# Shaping a nanobody against ATP synthase subunit delta

A lone tyrosine sits beside a lysine on a strand of the target, next to a helix and its adjoining loops. This surface belongs to F0F1 ATP synthase subunit delta from Candidatus Borkfalkia, and the sequence may cover just one domain.

Target: MNTHGEETARVILARKPDADIVEKITAFTHSRGCTKVKYVIDPKIIGGIIIYIGDVIYDGSVRSRLENIKHSL

Starting nanobody: EVQLLESGGGLVQAGDSLRLSCAASGRTDSIYAMGWFRQAPGKEREFVAAIIWQVGVTYYADSVKGRFTISRDNAKNTVYLQMNSLKPEDTAIYYCAASLRIFPGSRPGPSEFDYWGQGTQVTVSS

The predicted pose of the binder on its target:
């Protein structure tokens, strides 16, 4: 539901990203209308990455659209 | 609001090193990235280096890669620019900048940054 005014994606990563991963996350979140990102490192997450945009959750363990980012982690 | 205060500029000789600091204050939890730009007389402000605040990823202009290092001190909300092997062409006013927004690519322009310091002069003589 992030089509109007959702400005911040919350990105949870299992480990610190490199520049390539930051660029992929930026492209993904920007394509979903986000202008801002907040990163959190949580080694306990499953699937390597979770992105929250408004009410929508993109979980690397269950969503194929994150596979390029997940495999680079 | 975010306020930025640079320090560390000065006059040095070619081959010397210098370390710039930029302390951020105010609503610093909103910062996405911080970086450094520079402007020599008669030239446009050019990108030098940036660091993504929460994850530590760094970007550099080709002209400074290998000589300059950007880093962050989380406890002090401060970024540093370590400038080694300085050359006369590095002479410029160096500006600290902060962005609240993501920017595509690895070489952001000045329009990507929302807050600016007043600048600190670096002069490199031969």
């Amino acid at each position: 539901m992030n089509t109007h005014g959702e400005e911040t994606a919350r990105v949870i990563l299992a480990r610190k990203p490199d520049a390539d991963i930051v660029e992929k996350i930026t492209a993904f979140t920007h394509s979903r209308g986000c202008t801002k990102v907040k990163y959190v490192i949580d080694p306990k997450i499953i699937g390597g990455i979770i992105i929250y945009i408004g009410d929508v959750i993109y979980d690397g363990s269950v969503r194929s659209r994150l596979e390029n980012i997940k495999h680079s982690l | 609001e975010v306020q930025l205060l640079e320090s560390g500029g000065g006059l040095v000789q070619a081959g010397d090193s210098l370390r710039l600091s930029c302390a951020a204050s105010g609503r610093t939890d909103s910062i996405y990235a911080m970086g450094w730009f520079r402007q020599a007389p008669g030239k446009e402000r050019e990108f030098v280096a940036a660091i993504i605040w929460q994850v530590g990823v760094t970007y550099y202009a080709d002209s400074v890669k290998g000589r300059f290092t950007i880093s962050r001190d989380n406890a002090k909300n401060t970024v540093y620019l370590q400038m080694n092997s300085l050359k006369p062409e590095d002479t410029a006013i160096y500006y600290c900048a902060a962005s609240l927004r993501i920017f595509p690519g690895s070489r952001p322009g000045p329009s990507e940054f929302d807050y600016w310091g007043q600048g600190t002069q670096v002069t490199v003589s031969s």

All structures and outcomes here are computed predictions, not laboratory measurements. Numbering runs sequentially along each chain, without an antibody scheme. Each variant is built on and compared with the template, the best design so far. Replacements are always in the nanobody, whose binding loops are CDR1, CDR2 and CDR3.

## I52Y

Is there room for tyrosine at this CDR2 position?

Result: The variant ranks far worse. Ile52 only grazes the target's Val22 and Tyr39, yet with tyrosine no reliable binding arrangement emerges. The ring may be too bulky.

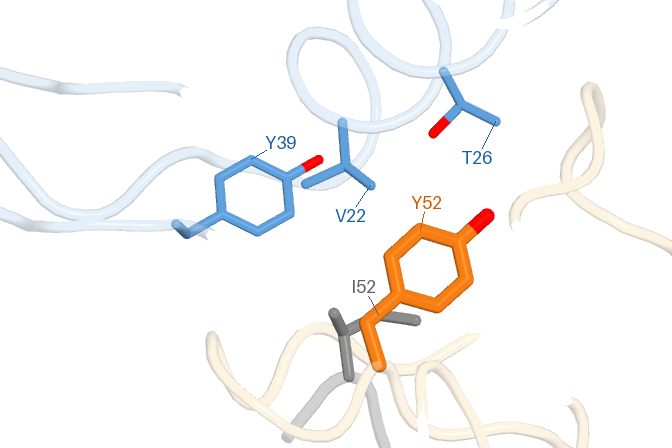
I52Y near Val22, Thr26 and Tyr39, with the old side chain gray, the new one orange and target residues blue. The close-ups each come from a single predicted structure, whose polar contacts are dashed; a bond that most other predictions lack is treated as absent in the text.

## G105S

What does a small hydroxyl side chain do in CDR3?

Result: The ranking hardly moves. Gly105 brushes the target's Glu23, while serine makes no lasting contact, so little appears to be at stake.

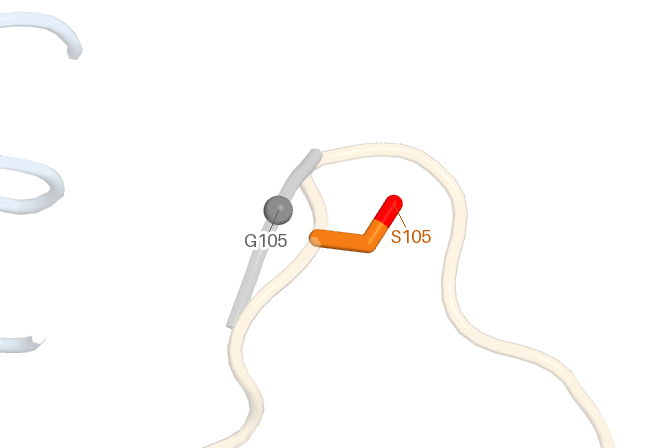
G105S, with no target residue close enough to draw.

## V55F + I102L

How do a ring in CDR2 and a differently branched side chain in CDR3 fare together?

Result: The pair ranks far worse, and its placement is uncertain. In the template, Val55 rests against the target's Pro17 and Tyr39. Ile102 nestles among target residues Thr26, His30, Thr35, Lys36 and Val37, with a backbone-to-backbone hydrogen bond to Thr35. Either replacement could spoil a close fit.

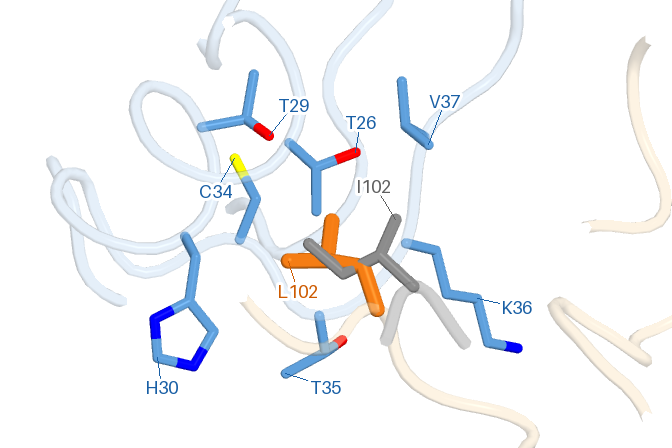
I102L among Thr26, His30, Thr35, Lys36 and Val37.

## Q54M

Can methionine stand in for glutamine in CDR2?

Result: It ranks about the same. Gln54 lies against the target's Lys38 and Tyr39 and hydrogen-bonds to the Tyr39 backbone. Methionine merely skims Tyr39, suggesting that this bond is dispensable.

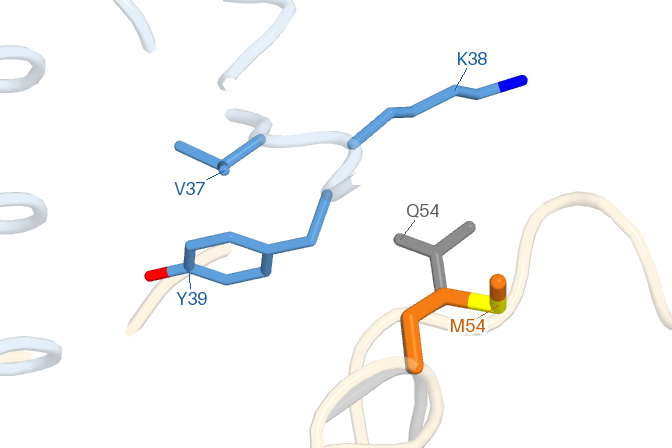
Q54M beside Val37, Lys38 and Tyr39.

## V55L

What difference does one extra carbon make at position 55?

Result: Leucine ranks worse. Like valine, it meets the target's Pro17 and Tyr39, but the nanobody's Val57 loses touch with target Asp18. The longer side chain may nudge CDR2 out of place.

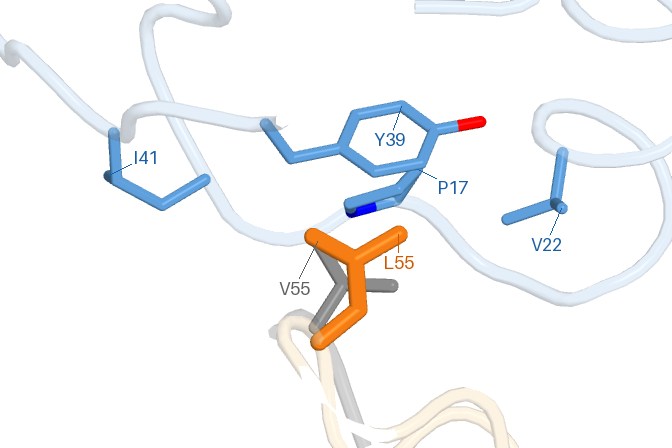
V55L near Pro17, Val22, Tyr39 and Ile41.

## Q54I + R101T

What follows from putting beta-branched residues in both CDR2 and CDR3?

Result: This variant ranks far worse and cannot be placed reliably. Isoleucine lacks the amide that Gln54 offers the target's Tyr39, while threonine replaces an arginine that grazes target Thr35. Their effects cannot be separated.

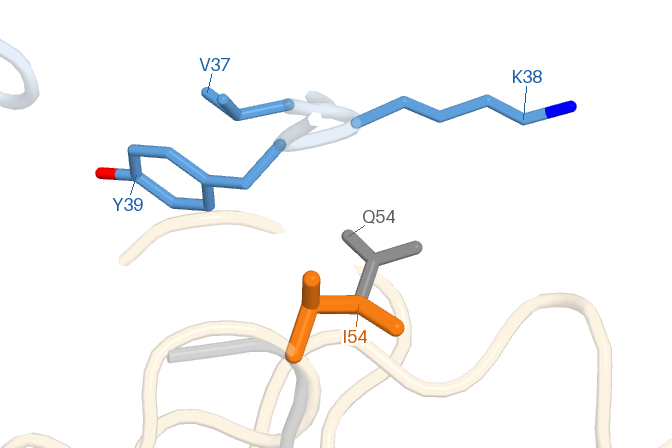
Q54I beside Val37, Lys38 and Tyr39.

## G109R

How does a long, positive side chain fare later in CDR3?

Result: The variant ranks better, and Arg109 enters the template. Neither glycine nor arginine touches the target consistently, so the contacts do not explain the gain.

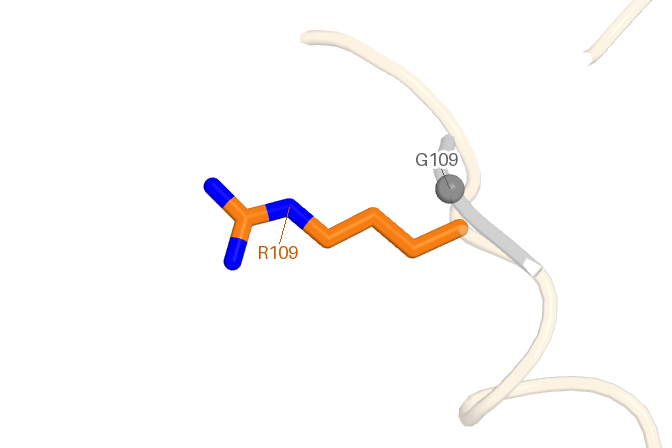
G109R, with no target residue within drawing range.

## D29L + V57I

Does more hydrocarbon suit CDR1 and CDR2?

Result: Together the replacements rank far worse, with no dependable model of the complex. Asp29 starts out with a backbone hydrogen bond to the target's Lys38, and Val57 fits against target Pro17, Asp18, Ala19 and Val22. Lost charge or added bulk could be responsible.

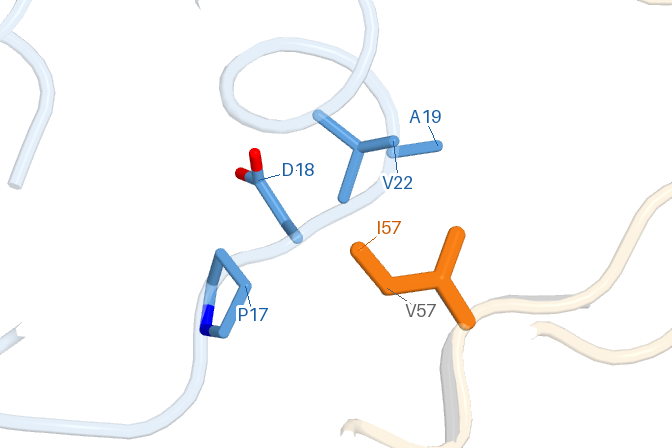
V57I near Pro17, Asp18, Ala19 and Val22, with the variant laid onto the earlier design's pose.

## S30D

What happens when CDR1 gains a negative charge?

Result: Aspartate ranks better and is carried forward. Ser30 only brushes the target's Lys38, whereas Asp30 forms a salt bridge with it. Pairing opposite charges plausibly accounts for the improvement.

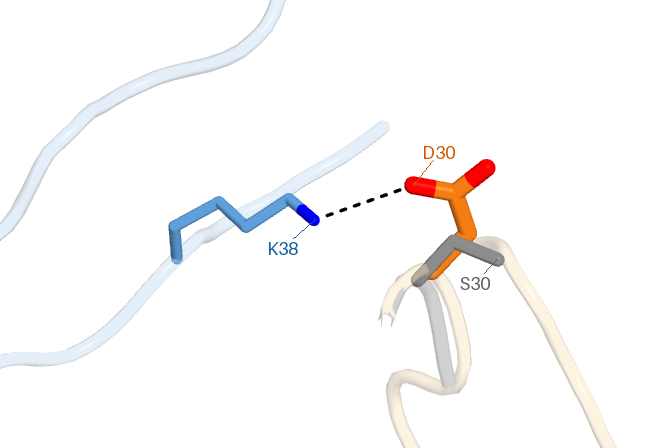
S30D beside Lys38.

## D29N + Y59M

Can an amide in CDR1 and methionine in CDR2 replace an acid and a ring?

Result: The combination ranks worse. Asp29 has no stable contact in this template, and asparagine just grazes the target's Lys38. Tyr59 lies against target Ala19 and Glu23 and hydrogen-bonds to Glu23, while methionine holds neither. The nanobody's Gly105 also loses a backbone bond to Glu23, although its Pro104 reaches target His30. Weaker contact around Glu23 is a possible cause, but neither replacement is isolated.

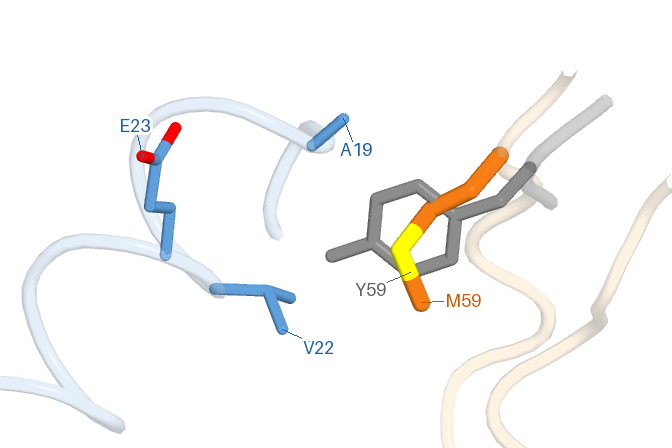
Y59M near Ala19, Val22 and Glu23.

## Q54E

What if the amide at position 54 becomes an acid?

Result: The two designs rank about level, so glutamine stays. Glutamate, similar in shape, keeps the contacts with the target's Lys38 and Tyr39, including the hydrogen bond, but forms no salt bridge.

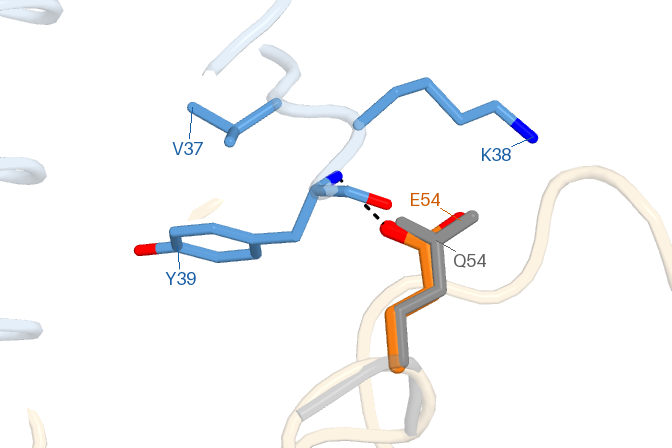
Q54E alongside Val37, Lys38 and Tyr39.

## Q54F + G105N

How does a ring at 54 combine with an amide at 105?

Result: It ranks far worse. Phe54 lies against the target's Tyr39 and Ile41, giving up Lys38 and the hydrogen bond, and Asn105 loses glycine's bond to target Glu23. The nanobody's Pro104 reaches His30, but its Val57 leaves Pro17, and its Tyr59 loses Ala19 and the Glu23 bond. Such scattered changes suggest a shifted interface.

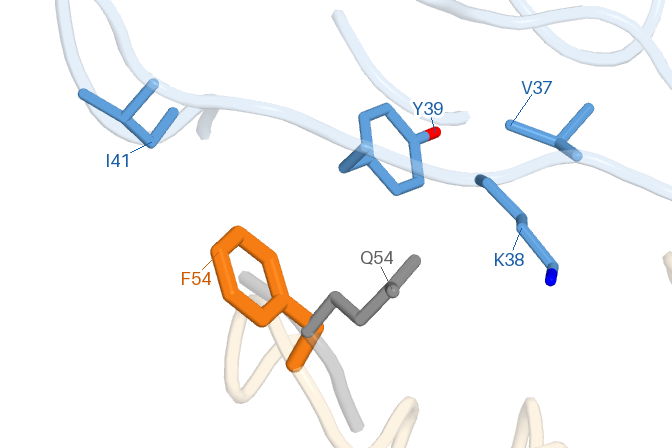
Q54F near Val37, Lys38, Tyr39 and Ile41.

## Y59F

Does the hydroxyl of Tyr59 matter?

Result: Without it, the design ranks worse. Phenylalanine still covers the target's Ala19 and Glu23 and adds Val22, but cannot hydrogen-bond to Glu23. The nanobody's Gly105 loses its Glu23 bond too. As with methionine, the missing hydroxyl is a likely cause.

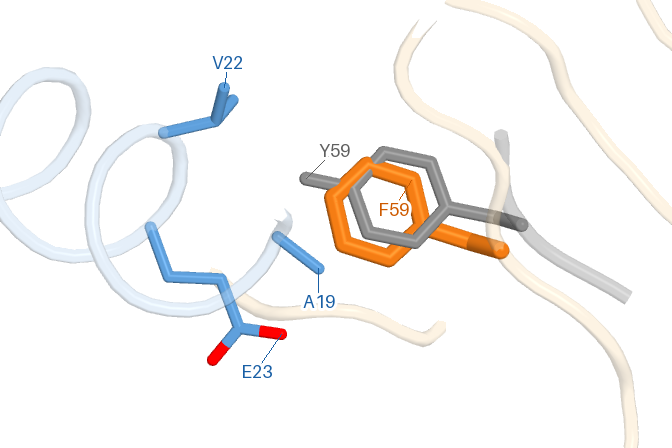
Y59F beside Ala19, Val22 and Glu23.

## F103I

Can a branched side chain replace this CDR3 ring?

Result: Isoleucine ranks far worse. Phe103 only skims the target's Thr26, and isoleucine makes no persistent contact. The nanobody's Tyr59 loses Ala19 and its Glu23 bond, and its Ile102 leaves His30, while its Tyr32 and Arg101 pick up Val37 and Lys36 respectively. The ring may support the loop's shape.

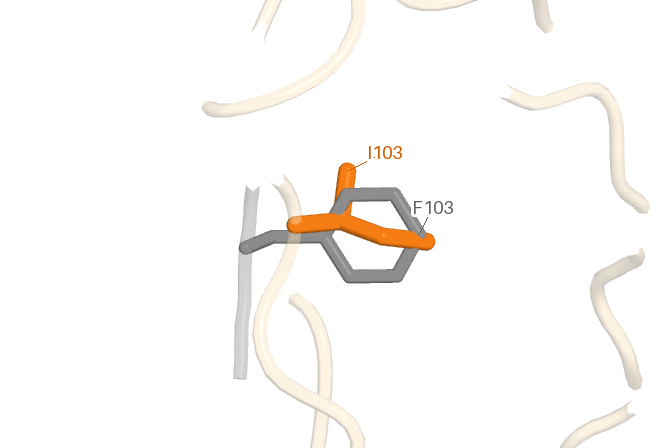
F103I, with no target residue near enough to show.

## Q54E + G105E

What do glutamates in both CDR2 and CDR3 do?

Result: The pair ranks better and joins the template. Glu54 keeps glutamine's contacts and now forms a salt bridge with the target's Lys38. Glu105 trades glycine's Glu23 bond for contact with target Val22 and Thr26, hydrogen-bonding to the latter. The nanobody's Tyr32 also bonds to Thr26, and its Tyr59 switches its bond from Glu23 to the Ala19 backbone. Since Q54E alone changes little, Glu105 probably contributes, perhaps only in partnership.

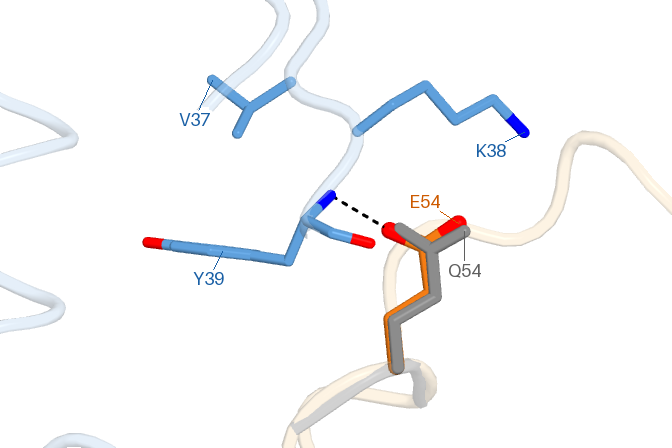
Q54E next to Val37, Lys38 and Tyr39.

## F103Y + E105G

How does CDR3 respond to a hydroxyl at 103 and glycine back at 105?

Result: This variant ranks far worse. Tyr103 grazes the target's Thr26 just as phenylalanine does. Glycine surrenders the Val22 and Thr26 contacts and only brushes target Glu23, while the nanobody's Tyr59 loses its Ala19 bond and Glu23 contact. Removing glutamate may be costly, but the added hydroxyl could be too.

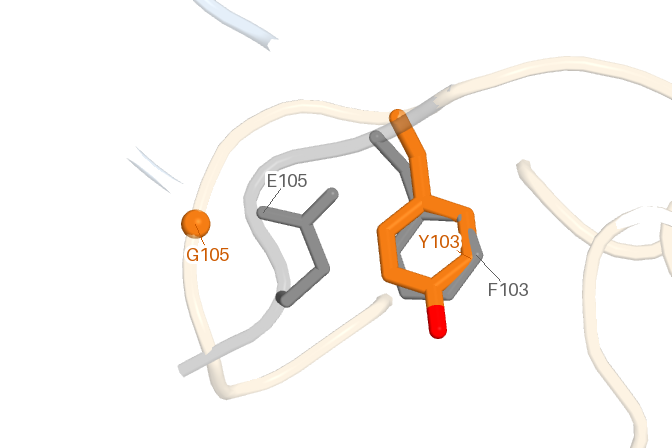
E105G and F103Y, with the old binder laid onto the new pose and no target residue close enough to draw.

## D29W + V57G

What comes of enlarging a CDR1 side chain while removing one in CDR2?

Result: The design ranks far worse, and its position on the target is unresolved. Tryptophan replaces an aspartate whose backbone bonds to the target's Lys38 in this template. Glycine removes the side chain that rests on target Pro17, Asp18, Ala19 and Val22. Either could be disruptive.

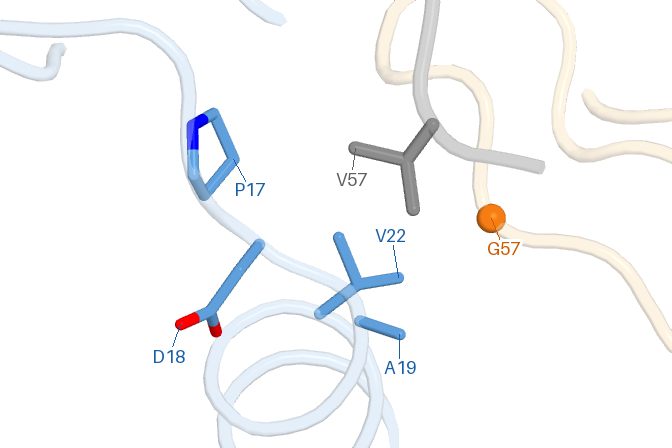
V57G near Pro17, Asp18, Ala19 and Val22.

## I102E

Does an acid suit CDR3 position 102?

Result: Glutamate ranks far worse. It keeps the target's Thr26, Thr35 and Val37 and the backbone bond, and adds a hydrogen bond to Thr29, but loses His30 and Lys36. The nanobody's Asp30 salt bridge and its Tyr32 and Tyr59 hydrogen bonds vanish, despite new contacts from Tyr32 to Val37 and Ile52 to Val22. Partly burying a charge probably costs more than the new bond repays.

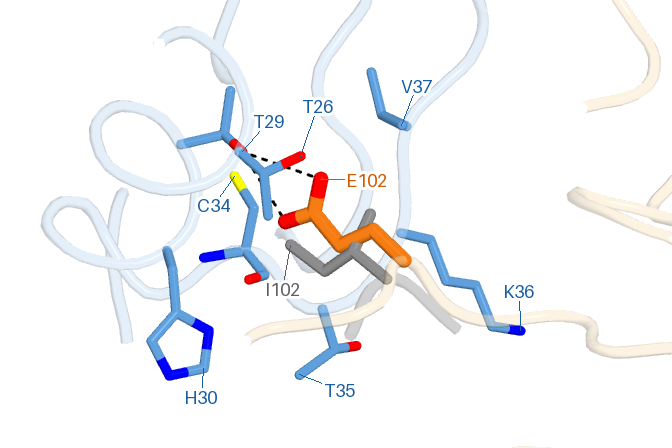
I102E among Thr26, Thr29, His30, Thr35, Lys36 and Val37.

## F103L

Can leucine take the place of Phe103?

Result: It ranks far worse. Both residues touch the target's Thr26 only lightly, yet the nanobody's Asp30 salt bridge and its Tyr32 and Tyr59 hydrogen bonds disappear. As with isoleucine, the ring's role seems indirect.

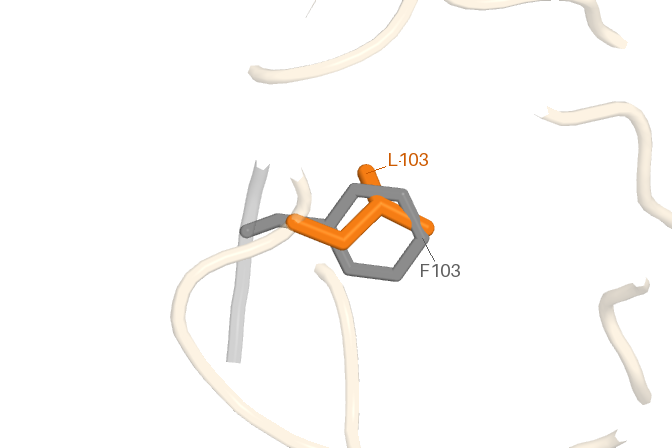
F103L, with no target residue close enough to appear.

## The final design

The best design carries S30D + Q54E + G105E + G109R. It ranks far better than the start, and its interface is modelled with confidence.

Final nanobody: EVQLLESGGGLVQAGDSLRLSCAASGRTDDIYAMGWFRQAPGKEREFVAAIIWEVGVTYYADSVKGRFTISRDNAKNTVYLQMNSLKPEDTAIYYCAASLRIFPESRPRPSEFDYWGQGTQVTVSS

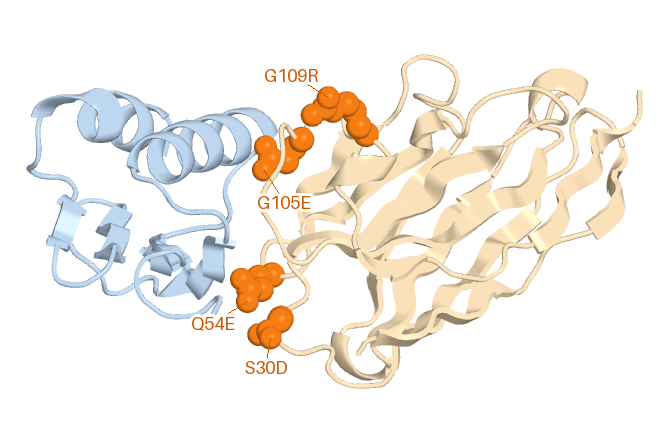
The whole final complex, with the target pale blue, the binder pale orange and side chains that differ from the start as orange spheres.

## What this target wants

The predictions favor acids facing the target's Lys38, supplied by the nanobody's Asp30 and, when paired with Glu105, by Glu54. Along the target's helix, they favor hydrogen-bonding side chains: Glu105 and Tyr32 for Thr26, and Tyr59 for the Ala19 backbone.

They also favor compact hydrophobic residues, with the nanobody's Val55 against Pro17 and Tyr39, its Val57 against Pro17 through Ala19 and Val22, and its Ile102 between helix and strand. Phe103 and Arg109 are preferred despite having little or no direct contact.

The changes to avoid, by these predictions, are extra bulk at nanobody positions 52 and 55, an acid at 102, removal of the Tyr59 hydroxyl, and an aliphatic side chain in place of the Phe103 ring.